Engineer: The binder covers a stretch of strands, with neighboring helices and a loop, on a host attachment protein from Pseudomonadota.

The target sequence is: MNKIWVLVANQAEAQFYACKRLPGKLVPTGALINEEGAAHARDLISDAPGRVHDRTGNARHMMEPDTAVKVEIRRRFVKEIVGRLEAAHQRRDFDELVVLAAPAVLGVIRKTMTSGLAKTVIREMPKDLIGQSLDKIEAQLKREFELV

The starting antibody Fv is: VH: QVQLPESGPRLVKPSETLSLTCSVSGESISNRYYLWTWIRQHPGKGLEWIGNINSSGSTNYSPSLKTRLTISIDTSKNQFYLRLNSATAADTAVYYCARAPGYSSGVLFFGEGQIVWGQGTTVTVSS VL: DIVMTQSPLSLPVTPGEPASISCRSSQSLELLPNLHFLDWYLQKPGQSPQLLIYLASSRASGVPDRFSGSGSGTYFTLKISRVEAEDVGVYYCMQNVQNPLTFGQGTKVEIK

Predicted structure:
């Protein structure tokens, strides 16, 4: 029996799922939150009236990171994603991997994987499905694996 | 395998400082993937999270204990510590140290990165 | 603080029969879409707590499949399909959404 994991990722978030078969039911096994996204999400700031969430909780003068900083943040985040996949693979938590990731993240994932981990990848889709319900992610996988 | 024995005085007088040491073996306390955690269990009651510290020395404290609480880490000894000032009878509990999954390079992790618990040590605050 | 409320607090069981424990939180534990940050622990007599279920429904490594977790939002259930003698102890739910991390009061499961 091959154990299958599904990675769903973008630059802010990665979600790890296990399933017994594709198409099939996904069971979550973990998540990673990029700290900027985590501060954003956890800082569900204020339900207090009149407060608009800013990205870092800083005052009204927030500057967005420049392109070079965004690239480095993405690279570090992908290292954490791949590191978790490597550890899970060494524990034999999965034999086969499906990757559903935003295109820029998918590209960095490919560059970061060891050859051993890369051999587990049976399918890649350059799609950002973060925020989609499990039903919709499962439906996307059903369409993908039924066409083969 | 990872072990986290707790040590320190088992009897503390009221108003004195409760001090405990967690000695980590089987892995380096400098591992950036973990939060080094204190949790206590009151007699006949449930579990209460006290706080944690990462390998860089950054701490999070329970708000109810924050004014009396210090958690510190010594990576050279592979130990982390609990100090709770001004002890009262309400601080009588079994104290656990624990390794919990946590931050890594600006990334939060959630998953089976299982909390590994110490064996627990009973501290009684009494005259 | 997120308040975690378990029911029942005491659960006498007959071996071979099912058991069910509920956990309610004072606010949603769905921090991310599809992910509910609720864990279940078992503390067997004389032992430290050990993880059974994480992310509301995922069994930890080595946990028998007679244990299952379900629920969403603010209401969660741990089920044991057939209780065995080794399942006695105190069961705790814990939220992992925000500090302070908080636990339910515990449910003591024991053989009748």
């Amino acid at each position: 029996m091959n154990k299958i994991w599904v990675l769903v990722a973008n630059q802010a978030e990665a979600q790890f799922y296990a399933c017994k078969r594709l198409p099939g039911k996904l069971v979550p096994t973990g998540a990673l939150i990029n700290e900027e996204g985590a501060a954003h999400a956890r800082d569900l700031i204020s339900d207090a009236p009149g407060r608009v969430h800013d990205r870092t909780g800083n005052a009204r003068h927030m500057m967005e990171p420049d392109t070079a900083v965004k690239v480095e943040i993405r690279r570090r985040f992908v290292k954490e994603i791949v590191g978790r996949l490597e550890a899970a693979h060494q524990r034999r938590d999965f034999d086969e991997l499906v990757v559903l990731a935003a295109p820029a993240v998918l590209g960095v994932i490919r560059k970061t994987m060891t050859s051993g981990l890369a051999k587990t990848v049976i399918r890649e889709m350059p799609k950002d499905l973060i925020g989609q319900s499990l039903d919709k992610i499962e439906a996307q996988l059903k369409r993908e694996f039924e066409l083969v | 395998q990872v072990q986290l024995p707790e040590s320190g005085p088992r009897l503390v007088k009221p108003s004195e400082t409760l001090s405990l040491t967690c000695s980590v073996s089987g892995e380096s306390i400098s591992n950036r993937y973990y939060l080094w955690t204190w949790i206590r269990q009151h007699p006949g009651k449930g579990l209460e999270w006290i706080g944690n510290i990462n390998s860089s020395g950054s701490t999070n404290y329970s708000p109810s204990l924050k004014t009396r609480l210090t958690i510190s880490i010594d990576t050279s000894k592979n130990q982390f510590y609990l100090r709770l000032n001004s002890a009262t009878a309400a601080d009588t509990a079994v104290y656990y140290c624990a390794r919990a999954p946590g931050y890594s390079s600006g990334v939060l992790f959630f998953g089976e990165g299982q909390i590994v618990w110490g064996q627990g040590t009973t501290v009684t605050v009494s005259s | 603080d997120i308040v975690m409320t378990q029911s029942p607090l005491s659960l006498p069981v007959t071996p071979g029969e099912p058991a069910s424990i509920s956990c309610r939180s004072s606010q949603s534990l769905e921090l991310l879409p599809n992910l509910h940050f609720l864990d279940w622990y078992l503390q067997k007599p004389g032992q430290s707590p050990q993880l059974l279920i994480y992310l509301a429904s995922s069994r930890a490594s080595g946990v028998p499949d007679r244990f299952s977790g379900s629920g969403s939002g603010t209401y969660f259930t741990l089920k044991i399909s057939r209780v065995e003698a080794e399942d006695v102890g105190v069961y705790y739910c814990m939220q992992n959404v925000q500090n302070p991390l908080t636990f339910g009061q515990g449910t003591k499961v024991e053989i009748k």

Analyst: The complexes are computer models, and every outcome is predicted from them rather than measured. Numbering is sequential along each chain. Binder residues are marked heavy or light; all others are the target's.

Engineer: With light Leu35Thr and light Gln98Asp, is binding tightened or loosened?

Analyst: Greatly loosened, by prediction. Light Leu35 rests against target Gln15 and Pro28, while light Gln98 makes no lasting contact. The variant has no reliable pose. Threonine may be too small and polar, but neither substitution is isolated.

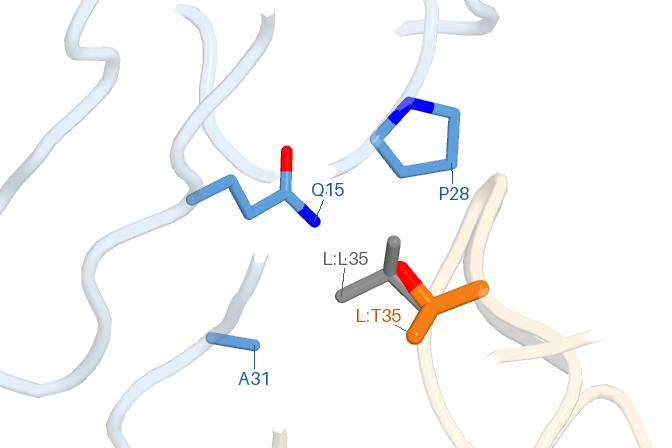
Light Leu35Thr, with the old side chain gray, the new one orange, and target Gln15, Pro28 and Ala31 blue. Each close-up shows one of several predicted models, with close polar atoms joined by dashes; the text follows the consensus of the predictions, so the two can differ.

Engineer: How do heavy Leu108Lys and light Leu35Ile change affinity?

Analyst: They are predicted to raise it, so this becomes the template, the best design so far. Heavy Lys108 keeps the backbone hydrogen bond to target Ile33 and lies against Glu35, whose charge complements it. Light Ile35 keeps leucine's contacts and adds target Tyr17. Either could be responsible.

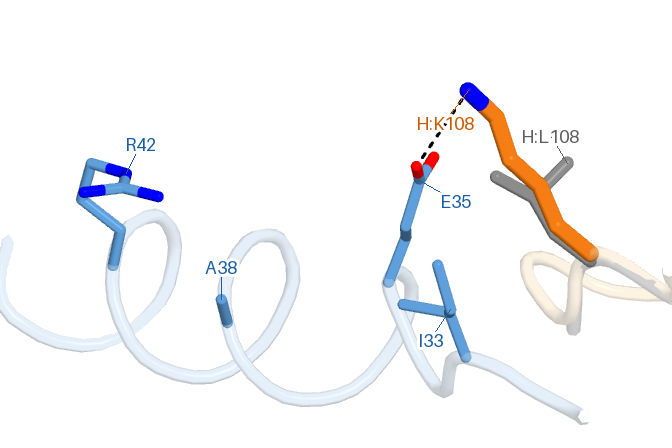
Heavy Leu108Lys with target Ile33, Glu35, Ala38 and Arg42.

Engineer: Is heavy Phe109Leu with light Leu32Ile an improvement or a regression?

Analyst: A predicted regression. Heavy Leu109 still meets target Leu32 but loses Arg84, while light Ile32 adds target Gln15 to Glu13 and Ile33. Aromatic rings lie well against arginine, so losing the ring is a plausible cost.

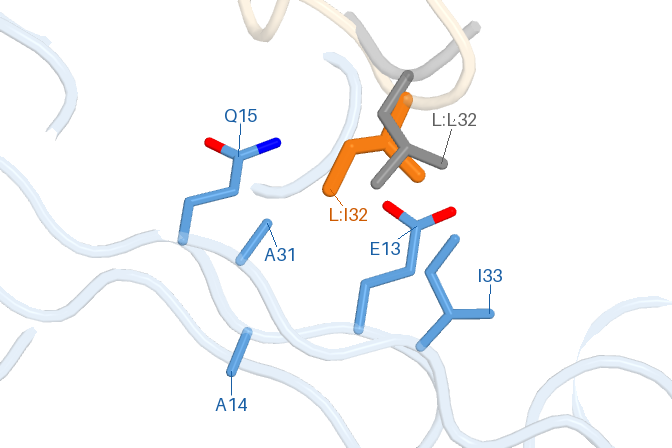
Light Leu32Ile with target Glu13, Gln15 and Ile33.

Engineer: How does heavy Phe109Ser stack up against the template?

Analyst: Far behind in modeled binding. Serine hydrogen-bonds to target Arg84 but gives up the ring's packing against Leu32 and Arg84, apparently a poor trade.

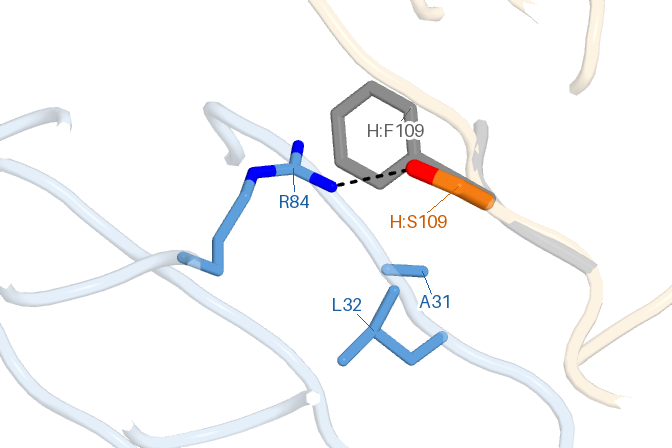
Heavy Phe109Ser with target Ala31, Leu32 and Arg84.

Engineer: Which word fits binding with heavy Phe109Tyr, stronger or weaker?

Analyst: Stronger, as computed, and it joins the template. Tyrosine keeps a ring against target Leu32 and Arg84. Its partners are the same, so the contacts don't explain the gain.

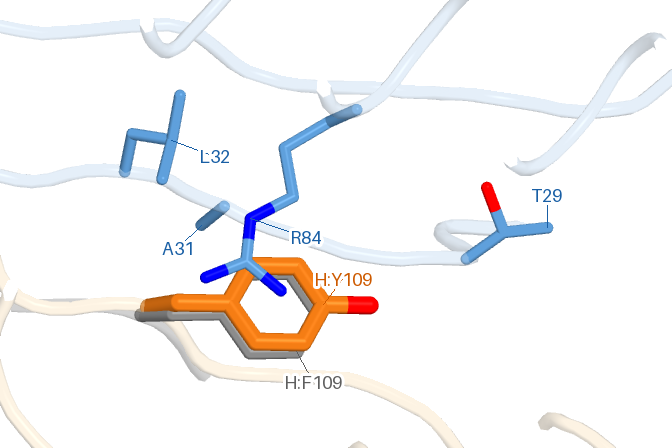
Heavy Phe109Tyr with target Thr29, Ala31, Leu32 and Arg84.

Engineer: Is heavy Phe110Val predicted to improve on the template?

Analyst: No, it is a large setback. Valine retains the backbone bond with target Ala31 but no longer reaches Ile33. Heavy Tyr33 gains a hydrogen bond to target Glu80, while light Pro33 and light Asn34 lose theirs to Gln15 and Gln132. In this template, the ring may help seat the light chain.

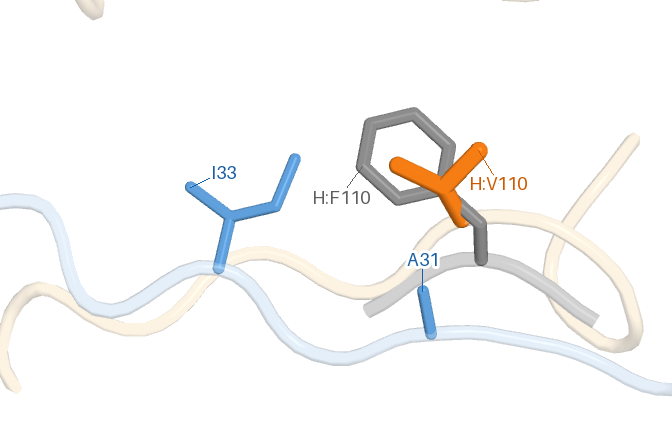
Heavy Phe110Val with target Ala31 and Ile33.

Engineer: Do heavy Arg32Asn and heavy Tyr109Ser tighten or loosen binding?

Analyst: They loosen it, in the model. Heavy Arg32's salt bridge to target Glu80 disappears, serine again trades ring packing for a hydrogen bond to Arg84, and light Leu31 leaves target Ile33. New contacts, including a salt bridge from heavy Lys108 to target Glu35, seem not to compensate.

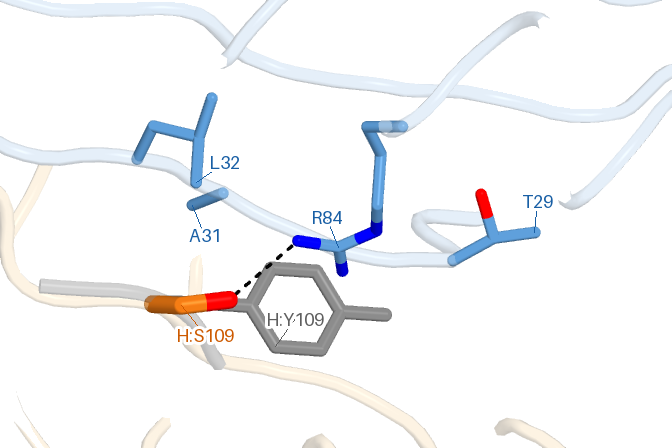
Heavy Tyr109Ser with target Thr29, Ala31, Leu32 and Arg84.

Engineer: What do light Leu32Tyr and light Leu55Ile do to affinity?

Analyst: They are expected to lower it sharply. Light Leu32 sits against target Glu13 and Ile33, and light Leu55 covers target Pro28 through Gly30. Added bulk or altered branching might spoil those fits, but the variant's placement is too uncertain to tell.

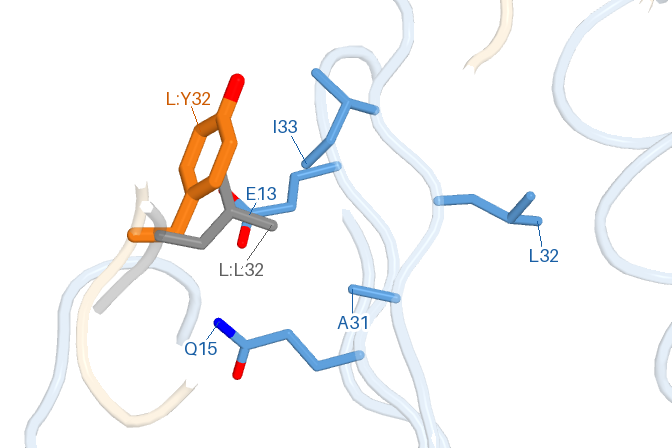
Light Leu32Tyr with target Glu13, Gln15 and Ile33.

Engineer: Are heavy Lys108Leu and light Ile35Val together an improvement or a regression?

Analyst: A large predicted regression, with no dependable pose. Heavy Lys108 bonds to target Ile33 through its backbone, as leucine does in the starting design. Suspicion therefore falls on light Val35, perhaps too short to cover target Gln15 and Tyr17.

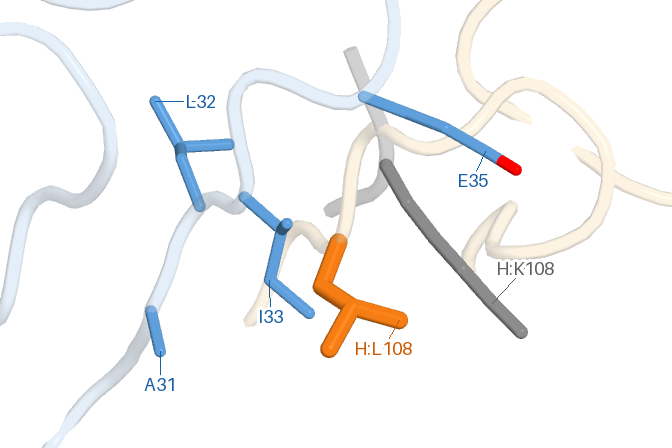
Heavy Lys108Leu with target Ala31, Leu32, Ile33 and Glu35.

Engineer: Where does heavy Phe110Val with heavy Gly111Leu stand against the template?

Analyst: Far behind, by prediction, and without a settled pose. The ring against target Ile33 goes, and leucine may crowd the strand where glycine only grazes Thr29 and Gly30. Valine alone is already costly, so leucine's share is unclear.

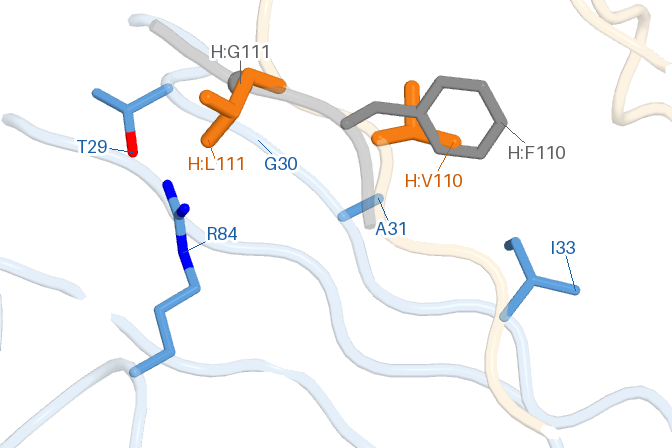
Heavy Phe110Val and heavy Gly111Leu with target Thr29, Gly30, Ala31, Ile33 and Arg84.

Engineer: Is binding stronger or weaker with light Asn34Ser and light Tyr54Ser?

Analyst: Much weaker, as modeled. Light Asn34 hydrogen-bonds to the backbone of target Gln132 and Leu134, and light Tyr54, in the framework, leans on target Thr29. Serines may fall short of both sites, though no trustworthy pose shows it.

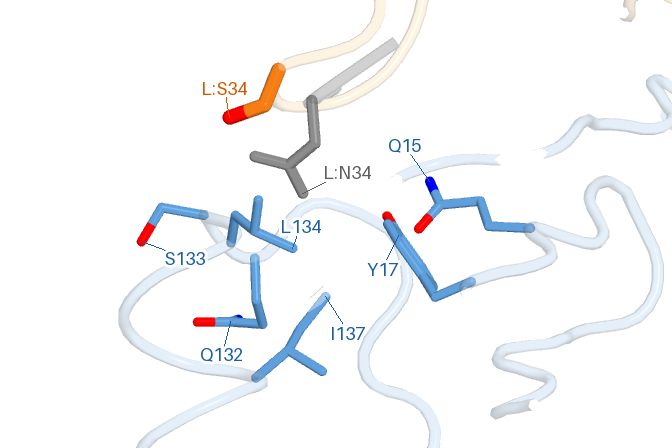
Light Asn34Ser with target Gln132, Ser133 and Leu134.

Engineer: Is heavy Tyr109Pro expected to be an improvement?

Analyst: No, it falls far back and cannot be placed reliably. Proline removes the aromatic ring from target Leu32 and Arg84. Its constrained backbone may also disturb the neighboring hydrogen bonds to the target strand.

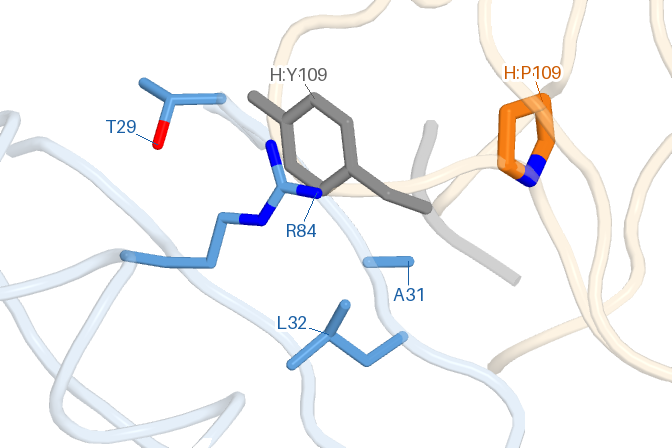
Heavy Tyr109Pro, laid onto the earlier design's pose, with target Thr29, Ala31, Leu32 and Arg84.

Engineer: With light Pro33Lys, is binding tightened or loosened?

Analyst: Tightened, the prediction says, and the template takes it. The backbone bond to target Gln15 and the contact with Gly131 remain, while lysine also reaches Gln132 and Ser133. Light Ile35 picks up target Pro28 as well. The longer, flexible side chain probably helps by covering more of this polar loop.

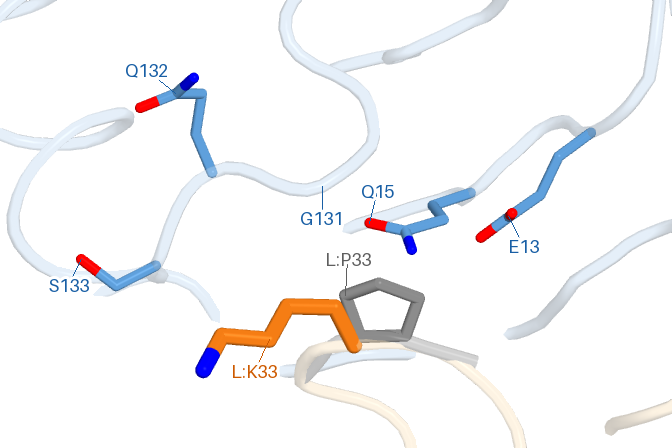
Light Pro33Lys with target Gln15, Gly131, Gln132 and Ser133.

Engineer: How does heavy Gly111Phe change affinity?

Analyst: Predicted affinity drops steeply. Where glycine only skims the strand, the ring meets target Phe16, Gly30 and Arg84. However, light Lys33 loses target Ser133 and light Ile35 loses target Tyr17, suggesting that bulk here shifts the light chain.

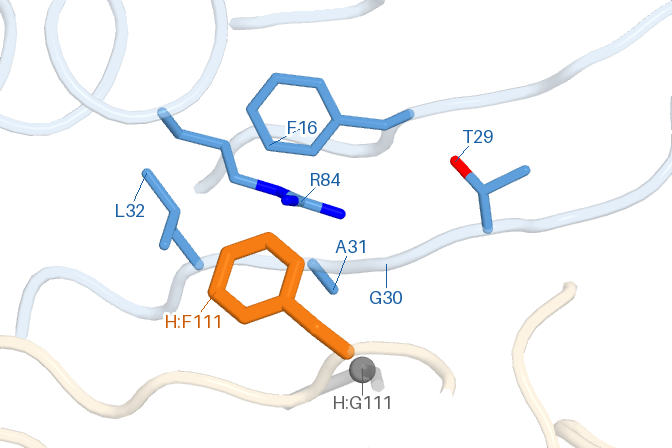
Heavy Gly111Phe with target Phe16, Gly30 and Arg84.

Engineer: Is heavy Glu112Phe with light Asn34Tyr an improvement or a regression?

Analyst: A large regression in computed binding. Heavy Glu112 hardly reaches target Thr29, whereas phenylalanine spreads over Pro28 through Ala31 and adds a backbone bond. But light Tyr34 lacks asparagine's bonds to target Gln132 and Leu134, and light Lys33 loses its bond to target Gln15. Those anchors may matter more than the added packing.

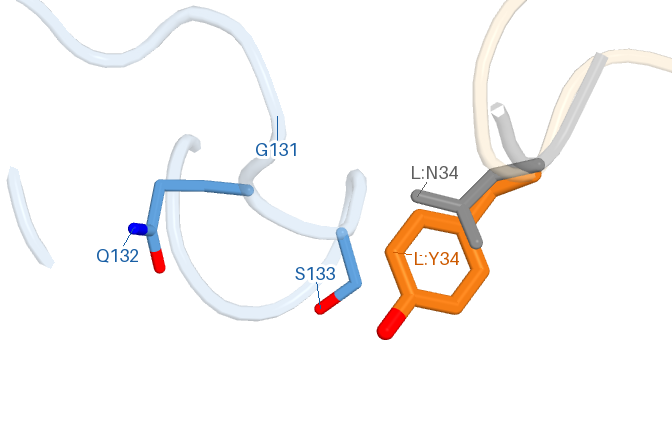
Light Asn34Tyr, with the old binder laid onto the new pose, beside target Gly131, Gln132 and Ser133.

Engineer: How does heavy Tyr103Gly with heavy Phe110Val stack up?

Analyst: Ahead in predicted binding, so both are kept. Heavy Tyr103's hydrogen bond and packing with target Glu35 go, and glycine just brushes Glu80 and Arg84. Next door, heavy Gly102 gains a backbone bond to target Arg84.

Heavy Val110 keeps its backbone bond and now nestles against target Ala31. Light Ile35 trades target Pro28 for Ala31, and heavy Lys108 covers target Ile33, which the ring has left. Since valine alone fares badly, glycine may let the loop resettle around it, though light Lys33 is also new since that step.

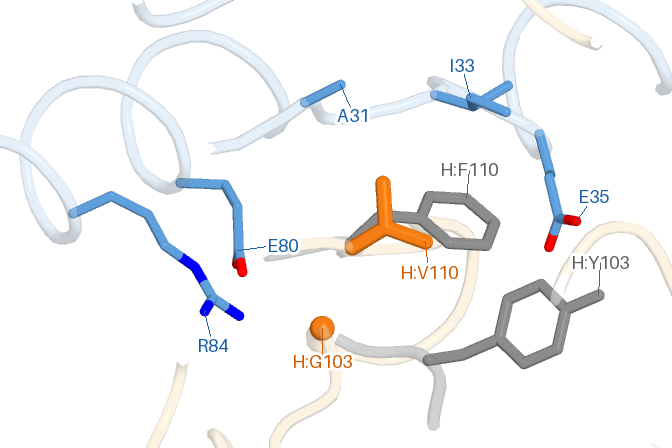
Heavy Phe110Val and heavy Tyr103Gly with target Ala31, Ile33, Glu35, Glu80 and Arg84.

Engineer: Which design is best overall?

Analyst: This last one, predicted to bind far better than the start, with a confidently modeled interface. It carries heavy Tyr103Gly, Leu108Lys, Phe109Tyr and Phe110Val, plus light Pro33Lys and Leu35Ile.

Its sequence is: VH: QVQLPESGPRLVKPSETLSLTCSVSGESISNRYYLWTWIRQHPGKGLEWIGNINSSGSTNYSPSLKTRLTISIDTSKNQFYLRLNSATAADTAVYYCARAPGGSSGVKYVGEGQIVWGQGTTVTVSS VL: DIVMTQSPLSLPVTPGEPASISCRSSQSLELLKNIHFLDWYLQKPGQSPQLLIYLASSRASGVPDRFSGSGSGTYFTLKISRVEAEDVGVYYCMQNVQNPLTFGQGTKVEIK

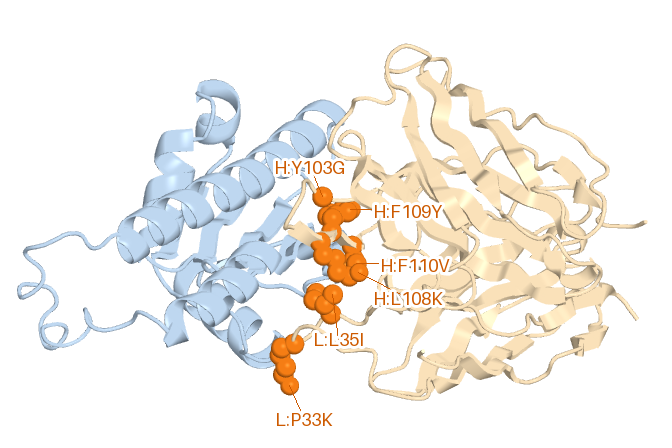
The final complex, target pale blue and binder pale orange, with side chains that differ from the start as orange spheres.

Engineer: So what does this target want from a binder?

Analyst: The predictions favor a CDR-H3 whose backbone, at heavy positions 106, 108 and 110, pairs with target Glu35, Ile33 and Ala31. Heavy 109 does best with an aromatic ring, preferably tyrosine, against target Leu32 and Arg84. On the light chain, they favor lysine at 33 along the target loop, asparagine at 34 bonding to the target backbone, and isoleucine at 35, with the leucines at 32 and 55 retained. Several of these preferences rest on paired substitutions.

They disfavor losing the ring at heavy 109, adding bulk at heavy 111 and, less certainly, shortening light 35. Valine at heavy 110 is favored only in the design that also has heavy Gly103. Extra packing appears not to pay when it costs the light chain its existing contacts.